# Side-chain substitutions in a minibinder against Immunity protein 50

The binder covers a mixed surface on Immunity protein 50: a loop presenting isoleucine, phenylalanine and proline, a short hydrophobic helical stretch beside it, and a border of acidic and basic side chains.

Target sequence: MTHLNLRNVIPRCFDRREFEQMDRPAIRHGDHVELACEAVDWVDRDIFPAVVRVVFTDAQGSAWSLVDKAPIFSTDLDSTSALPRPAAVRCVVEEFRAASDAASTPLVLVSTEPDKVAAEDGTSLFLVSLDLLRPSAAR

Starting binder, a 70-residue helical design: MSFREITDRVIEILKELLKQGKYDELSEVLSAPKAYVQEGALKLIRDLPREILDEVYDLSKEILEGLEAQ

Here is the predicted structure of the unmutated complex.
């Protein structure tokens, strides 16, 4: 099994620049995270809960679209909210992947299984930049 | 009031109104989500199991279909 390669793990304390770049907590398999995305279009505003489309770009540059009930993606998104606006997809971490070089952001394989949401083609696993993730409370 | 209690109350209200055939009141509930969820019910629905969210959605669809049948 690929061991978590933490090139962003803090080296010895002589290097202030690397220390500042490594202030994030360690992320490991099974952690709950939120994947930053953008709510861009109402799919159905006349139903409660309303149905919305959110989008994000993965680490490979591919754009993804998820369509589901608005409360899955935001605490403040109701059918009268103006779009576009920030949203998030709740995920669980499946794997860390080492950055391609020391200056790059680590990549994280995340699953949208916790809320049972998927892209329109059924995809529920995404390789994303760590920069798009933030910690979430366990469900 | 806990998150679960608020969601259970919303679901119970929808089920009771549907059972009684009160389609005008169901339509008002569905058409005023901001006012009804202003106490954070929408936030609390987000924190519930996906199955509960789907049940609320399915009840809302059944209510709307009942209104069209009038």
């Amino acid at each position: 099994m690929t061991h978590l390669n933490l090139r962003n793990v803090i080296p010895r304390c002589f290097d202030r620049r690397e220390f500042e770049q490594m202030d994030r907590p360690a992320i490991r398999h099974g952690d709950h995270v939120e994947l930053a995305c953008e709510a861009v279009d109402w799919v159905d505003r006349d139903i409660f809960p309303a149905v919305v489309r959110v989008v994000f770009t993965d680490a490979q540059g591919s754009a993804w679209s998820l369509v589901d009930k608005a409360p899955i993606f935001s605490t403040d998104l109701d059918s009268t909210s103006a779009l576009p606006r920030p949203a998030a997809v709740r995920c669980v971490v499946e794997e860390f992947r080492a950055a391609s070089d020391a200056a790059s952001t680590p990549l994280v394989l995340v699953s949208t299984e916790p809320d049972k949401v998927a892209a329109e083609d059924g995809t529920s696993l995404f390789l994303v930049s760590l920069d798009l993730l933030r910690p979430s409370a366990a469900r | 009031m806990s998150f679960r209690e608020i969601t259970d109350r919303v679901i119970e209200i929808l089920k009771e109104l549907l059972k009684q055939g009160k389609y005008d009141e169901l339509s008002e509930v569905l058409s005023a989500p901001k006012a009804y969820v202003q106490e954070g019910a929408l936030k609390l629905i987000r924190d519930l199991p996906r199955e509960i969210l789907d049940e609320v959605y399915d009840l809302s669809k059944e209510i709307l279909e009942g209104l069209e049948a009038q």

The binder's third and fourth helices supply most of the interface. Each mutant is made from the best design so far, the incumbent, and compared with it. All structures and outcomes here are computed predictions, not measurements.

## Leu42Ser

No effect on affinity is expected from Leu42Ser. In binder helix 3, the leucine rests on target Pro71, while the smaller, polar serine touches target Thr75. The exchange appears roughly even, and the starting design remains the incumbent.

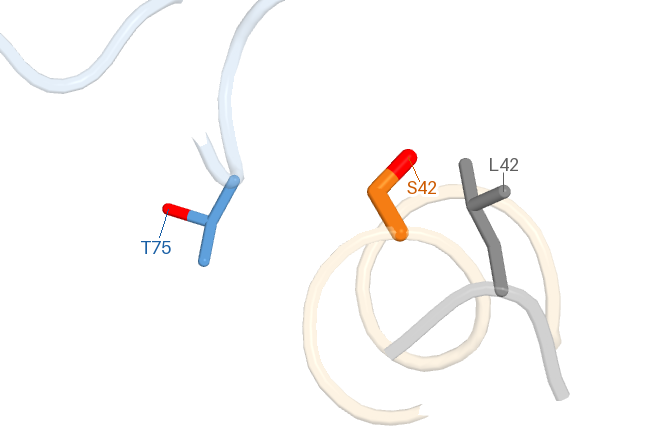
Leu42Ser near target Thr75, with the old side chain gray, the new one orange and target residues blue. In every panel, a dashed line is a polar contact in that particular model; the text goes by what most predictions agree on, which may be fewer bonds.

## Arg50Met

With Arg50Met in place, predicted binding falls. This helix 4 arginine, though close to the like-charged target Lys69, forms a salt bridge with target Asp68, leans on Ile72 and hydrogen-bonds to the backbone of Asp115 and Lys116. Methionine lacks both the charge and the hydrogen-bond donors, a likely cause, but the mutant cannot be placed reliably on the target.

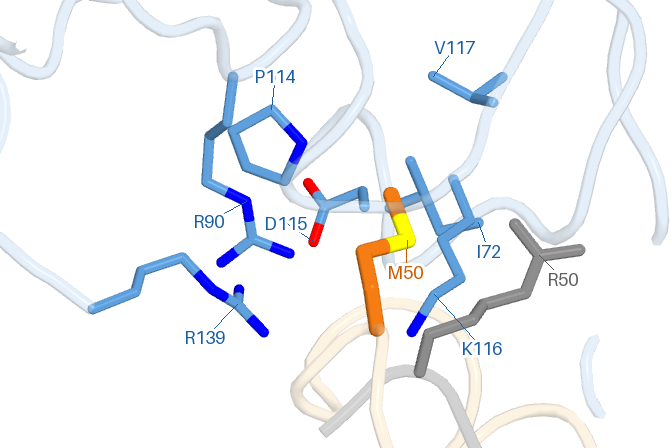
Arg50Met overlaid on the incumbent's pose, near target residues including Ile72, Asp115 and Lys116.

## Ile45Met

Computationally, the binder carrying Ile45Met binds more favorably than the incumbent. From helix 3, isoleucine reaches only target Pro71, whereas the longer, flexible methionine also reaches Phe48. Binder Arg46 gains contact with target Phe73, while salt bridges from binder Asp47 and Glu51 to target Arg90 and Lys116, respectively, disappear. The added packing seems to outweigh those losses, and Met45 is carried forward.

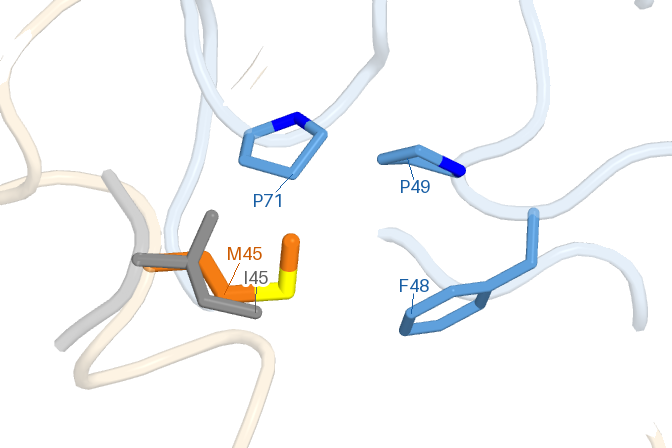
Ile45Met with target Phe48, Pro49 and Pro71.

## Asp8Glu

The Asp8Glu mutant is predicted to be a far stronger binder than the incumbent. Position 8, in binder helix 1, makes no lasting target contact with either side chain, so the contacts do not explain the gain. Glutamate generally suits helices better than aspartate and might steady the fold. This mutant becomes the incumbent.

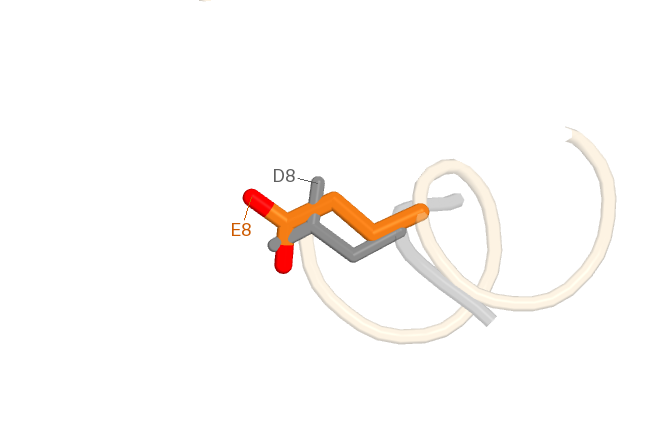
Asp8Glu, with no target residue near enough to show.

## Leu42Val

The predicted effect of Leu42Val on affinity is strongly detrimental. In the current incumbent, binder Leu42 lies against target Asp76, and valine keeps no stable contact. Shorter reach is a doubtful explanation on its own, since serine is tolerated in the starting design. Valine's beta-branching may sit poorly in the helix, or the changed background may matter.

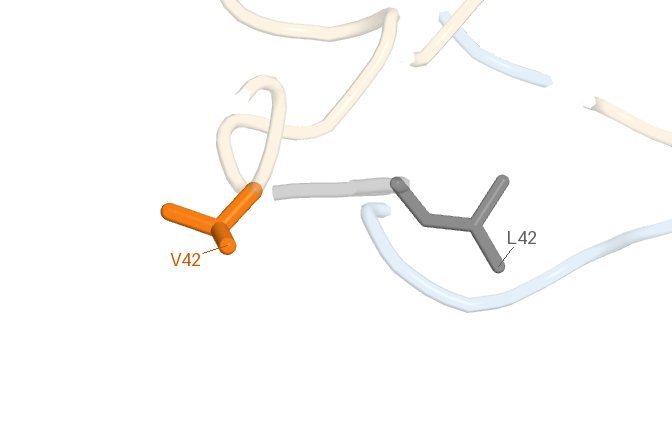
Leu42Val, with the old binder overlaid on the new pose and no target residue in range.

## Met45Val

With Met45Val in place, modelled binding falls sharply. Valine keeps the contact with target Pro71 but gives up Phe48. Both beta-branched residues seen here, isoleucine and valine, miss that ring, which suggests that this position rewards reach as well as hydrophobicity.

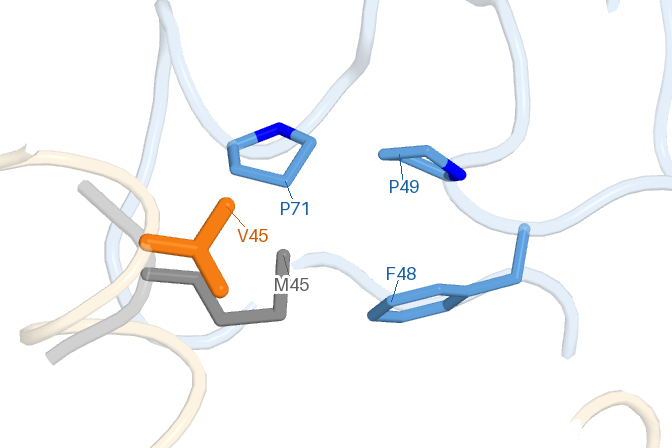
Met45Val beside target Phe48, Pro49 and Pro71.

## Lys43Gln

In the computation, the Lys43Gln binder compares unfavorably with the incumbent. Both side chains touch target Thr75 from helix 3, so no lost contact accounts for the drop. Lysine's positive charge may help near a target loop that carries Asp76 and Asp78, although no salt bridge appears.

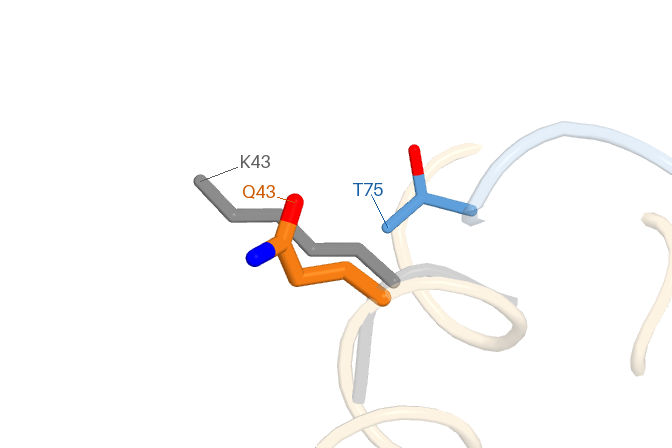
Lys43Gln next to target Thr75.

## Arg50Gly

Set against the incumbent, Arg50Gly is a far weaker predicted binder. The salt bridge to target Asp68, the packing against Ile72 and the hydrogen bond to the Asp115 backbone all vanish. Binder Asp54 now sits near the like-charged target Asp68, and binder Leu53 leaves target Pro49. Glycine may also loosen the helix, which could help explain why it costs so much.

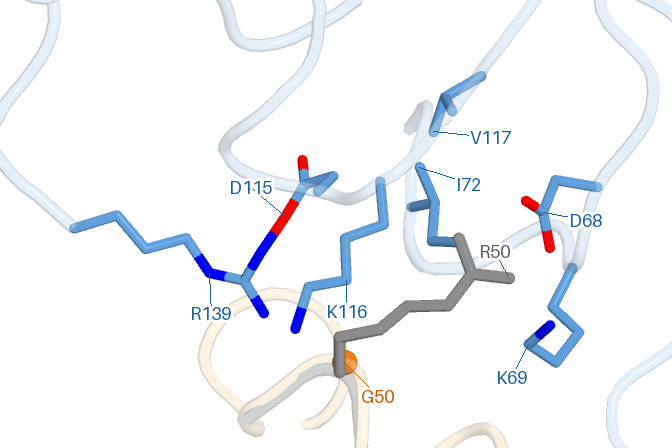
Arg50Gly among target residues including Asp68, Lys69, Ile72 and Asp115.

## Arg46Tyr

The expected effect of Arg46Tyr on affinity is severely detrimental. In the incumbent, this helix 3 arginine forms a salt bridge with target Glu34 and hydrogen-bonds to the target backbone at Pro71, Ile72 and Ala88. It also nestles against target Pro71, Phe73, Ser74, Thr75 and Arg90. A rigid, neutral ring probably cannot reproduce that network, though the mutant's pose is too uncertain to interpret.

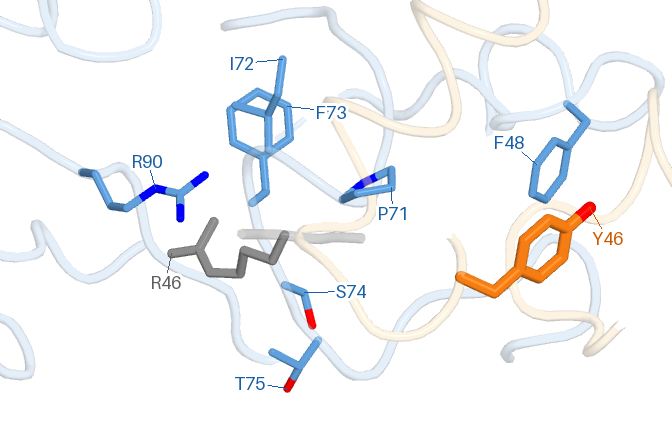
Arg46Tyr overlaid on the incumbent's pose, with target Phe48, Pro71 through Thr75, and Arg90.

## Arg46Leu

With Arg46Leu in place, predicted binding drops steeply. Leucine retains contact with target Thr75, and its backbone still hydrogen-bonds to target Arg90, but the salt bridge and side-chain hydrogen bonds are gone. A new contact between binder Gln38 and target Asp78 does not compensate. Together with the tyrosine result, this points to a need for arginine's guanidinium group.

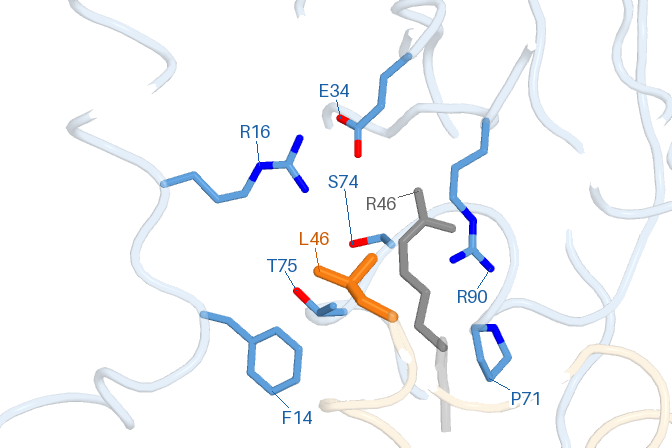
Arg46Leu with target residues including Glu34, Pro71, Thr75 and Arg90.

## Lys43Thr

Computationally, the binder carrying Lys43Thr binds less favorably than the incumbent. Threonine still meets target Thr75, so again the contacts offer no explanation. Glutamine and threonine differ in shape but both remove a positive charge, consistent with an electrostatic role for binder Lys43.

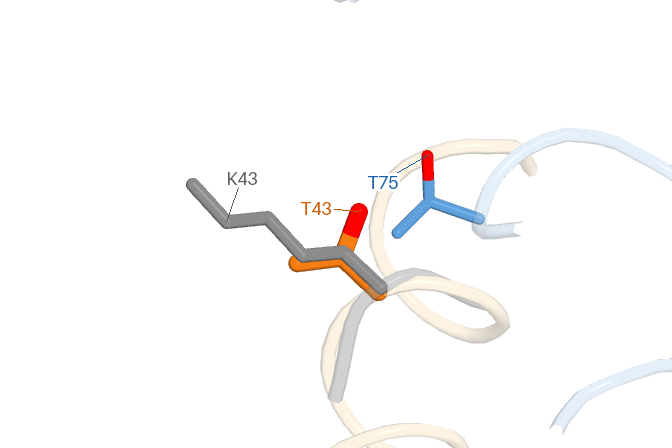
Lys43Thr by target Thr75, with the old binder overlaid on the new pose.

## Ser60Leu

The Ser60Leu mutant is modelled as a weaker binder than the incumbent. From helix 4, serine touches target Ile47 and hydrogen-bonds to the backbone of Phe48, whereas leucine only packs against Phe48. Binder Met45 gains target Pro49, but binder Leu53 loses target Pro49 and Lys69, and binder Arg46 loses its bond to target Ala88. The bulkier group seems to cost a hydrogen bond and shift the surrounding fit.

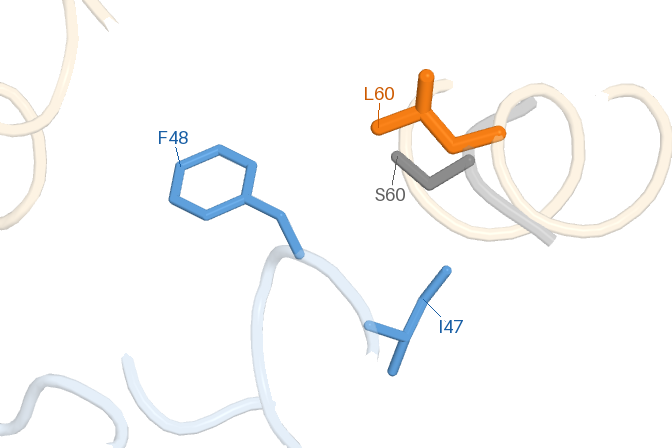
Ser60Leu with target Ile47 and Phe48.

## Arg50Tyr

The computed effect of Arg50Tyr on affinity is detrimental. Tyrosine lies against target Lys116 but replaces none of arginine's interactions with target Asp68, Ile72 or Asp115, and binder Leu53 slips off target Pro49. As with methionine and glycine, the missing charge and backbone hydrogen bonding are plausible causes.

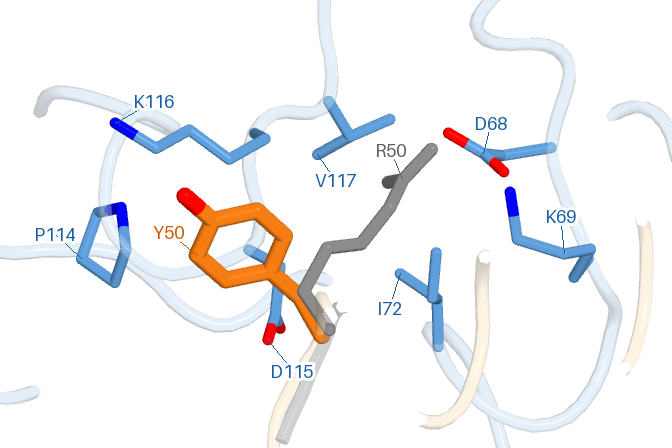
Arg50Tyr near target residues including Asp68, Asp115 and Lys116.

## Val56Trp

With Val56Trp in place, predicted binding stays level. This helix 4 position swaps packing against target Phe48 for a hydrogen bond to its backbone. Binder Leu42 and Met45 gain target Phe48 and Pro49, respectively, while binder Arg46 loses target Ala88 and binder Leu53 loses target Pro49 and Lys69. Gains and losses appear to cancel, and the incumbent keeps valine.

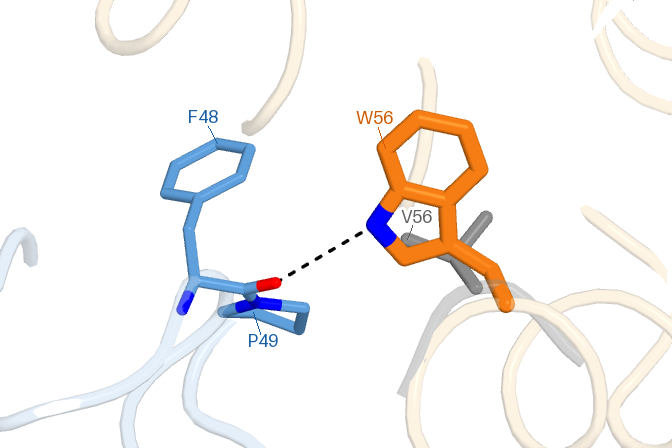
Val56Trp beside target Phe48 and Pro49.

## Tyr57Arg

In the computation, the Tyr57Arg binder compares very unfavorably with the incumbent. The helix 4 tyrosine spreads across target Ile47, Pro49, Val51 and Lys69, and arginine keeps all but Val51. Target Pro49 also gains binder Val56 and loses binder Leu53. A broad ring likely fills this largely nonpolar patch better, and it avoids placing a positive charge by target Lys69.

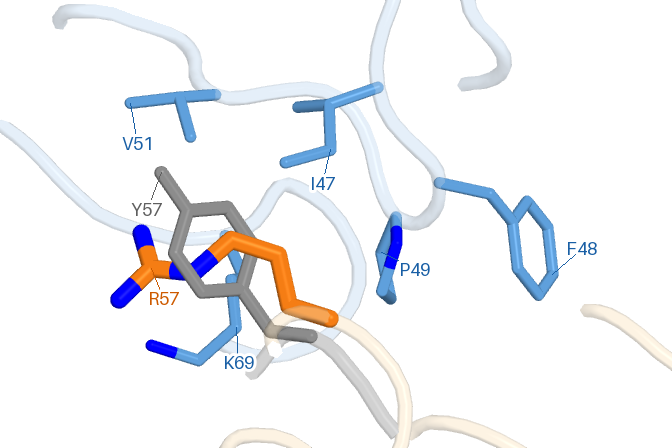
Tyr57Arg with target Ile47, Phe48, Pro49, Val51 and Lys69.

## Pro33Phe

Set against the incumbent, Pro33Phe is predicted to be a far stronger binder. Both residues contact target Phe48 from helix 2, but phenylalanine offers a larger, aromatic face and lifts proline's backbone constraint. Binder Met45, Ser60 and Leu64 also gain packing with target Pro49, Phe48 and Asp46, respectively, suggesting a closer fit along that loop. Phe33 is carried forward.

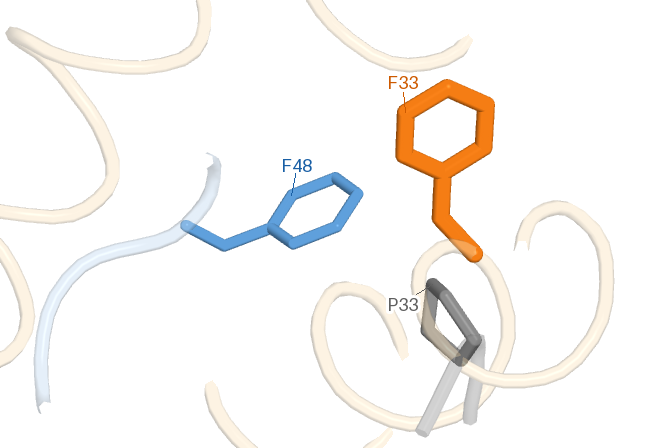
Pro33Phe at target Phe48, with the old binder overlaid on the new pose.

## Asp8Glu + Pro33Phe + Ile45Met

The best design overall combines these substitutions. It is predicted to bind far better than the start, with a confidently modelled interface.

Final sequence: MSFREITERVIEILKELLKQGKYDELSEVLSAFKAYVQEGALKLMRDLPREILDEVYDLSKEILEGLEAQ

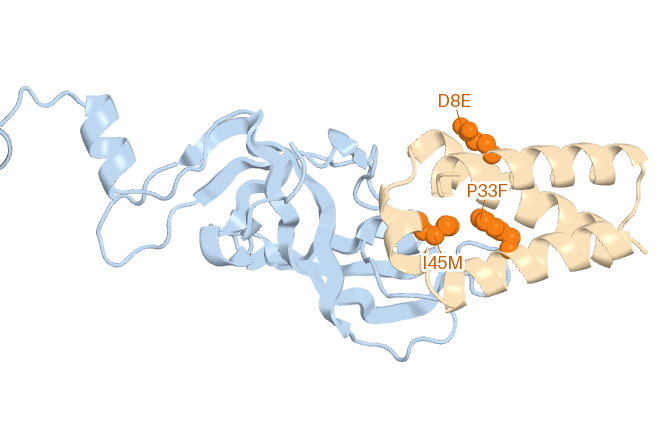
The final complex, with the target pale blue, the binder pale orange and the Asp8Glu + Pro33Phe + Ile45Met side chains as orange spheres.

## What this target wants from a binder

The predictions favor hydrophobic cover over the target's Ile47, Phe48 and Pro49. On the binder, that means aromatic rings at 33 and 57, a long, flexible methionine at 45, and a small hydrogen-bonding serine at 60.

They also favor binder arginines at 46 and 50, which pair with target Glu34 and Asp68 while hydrogen-bonding to the target backbone. Binder Lys43 and Glu8 are preferred too, for reasons the contacts leave open.

The substitutions to avoid in the binder are neutral replacements at 43, 46 and 50, valine at 42 or 45, leucine at 60 and arginine at 57. Serine at 42 and tryptophan at 56 are tolerated where tested but bring no predicted gain.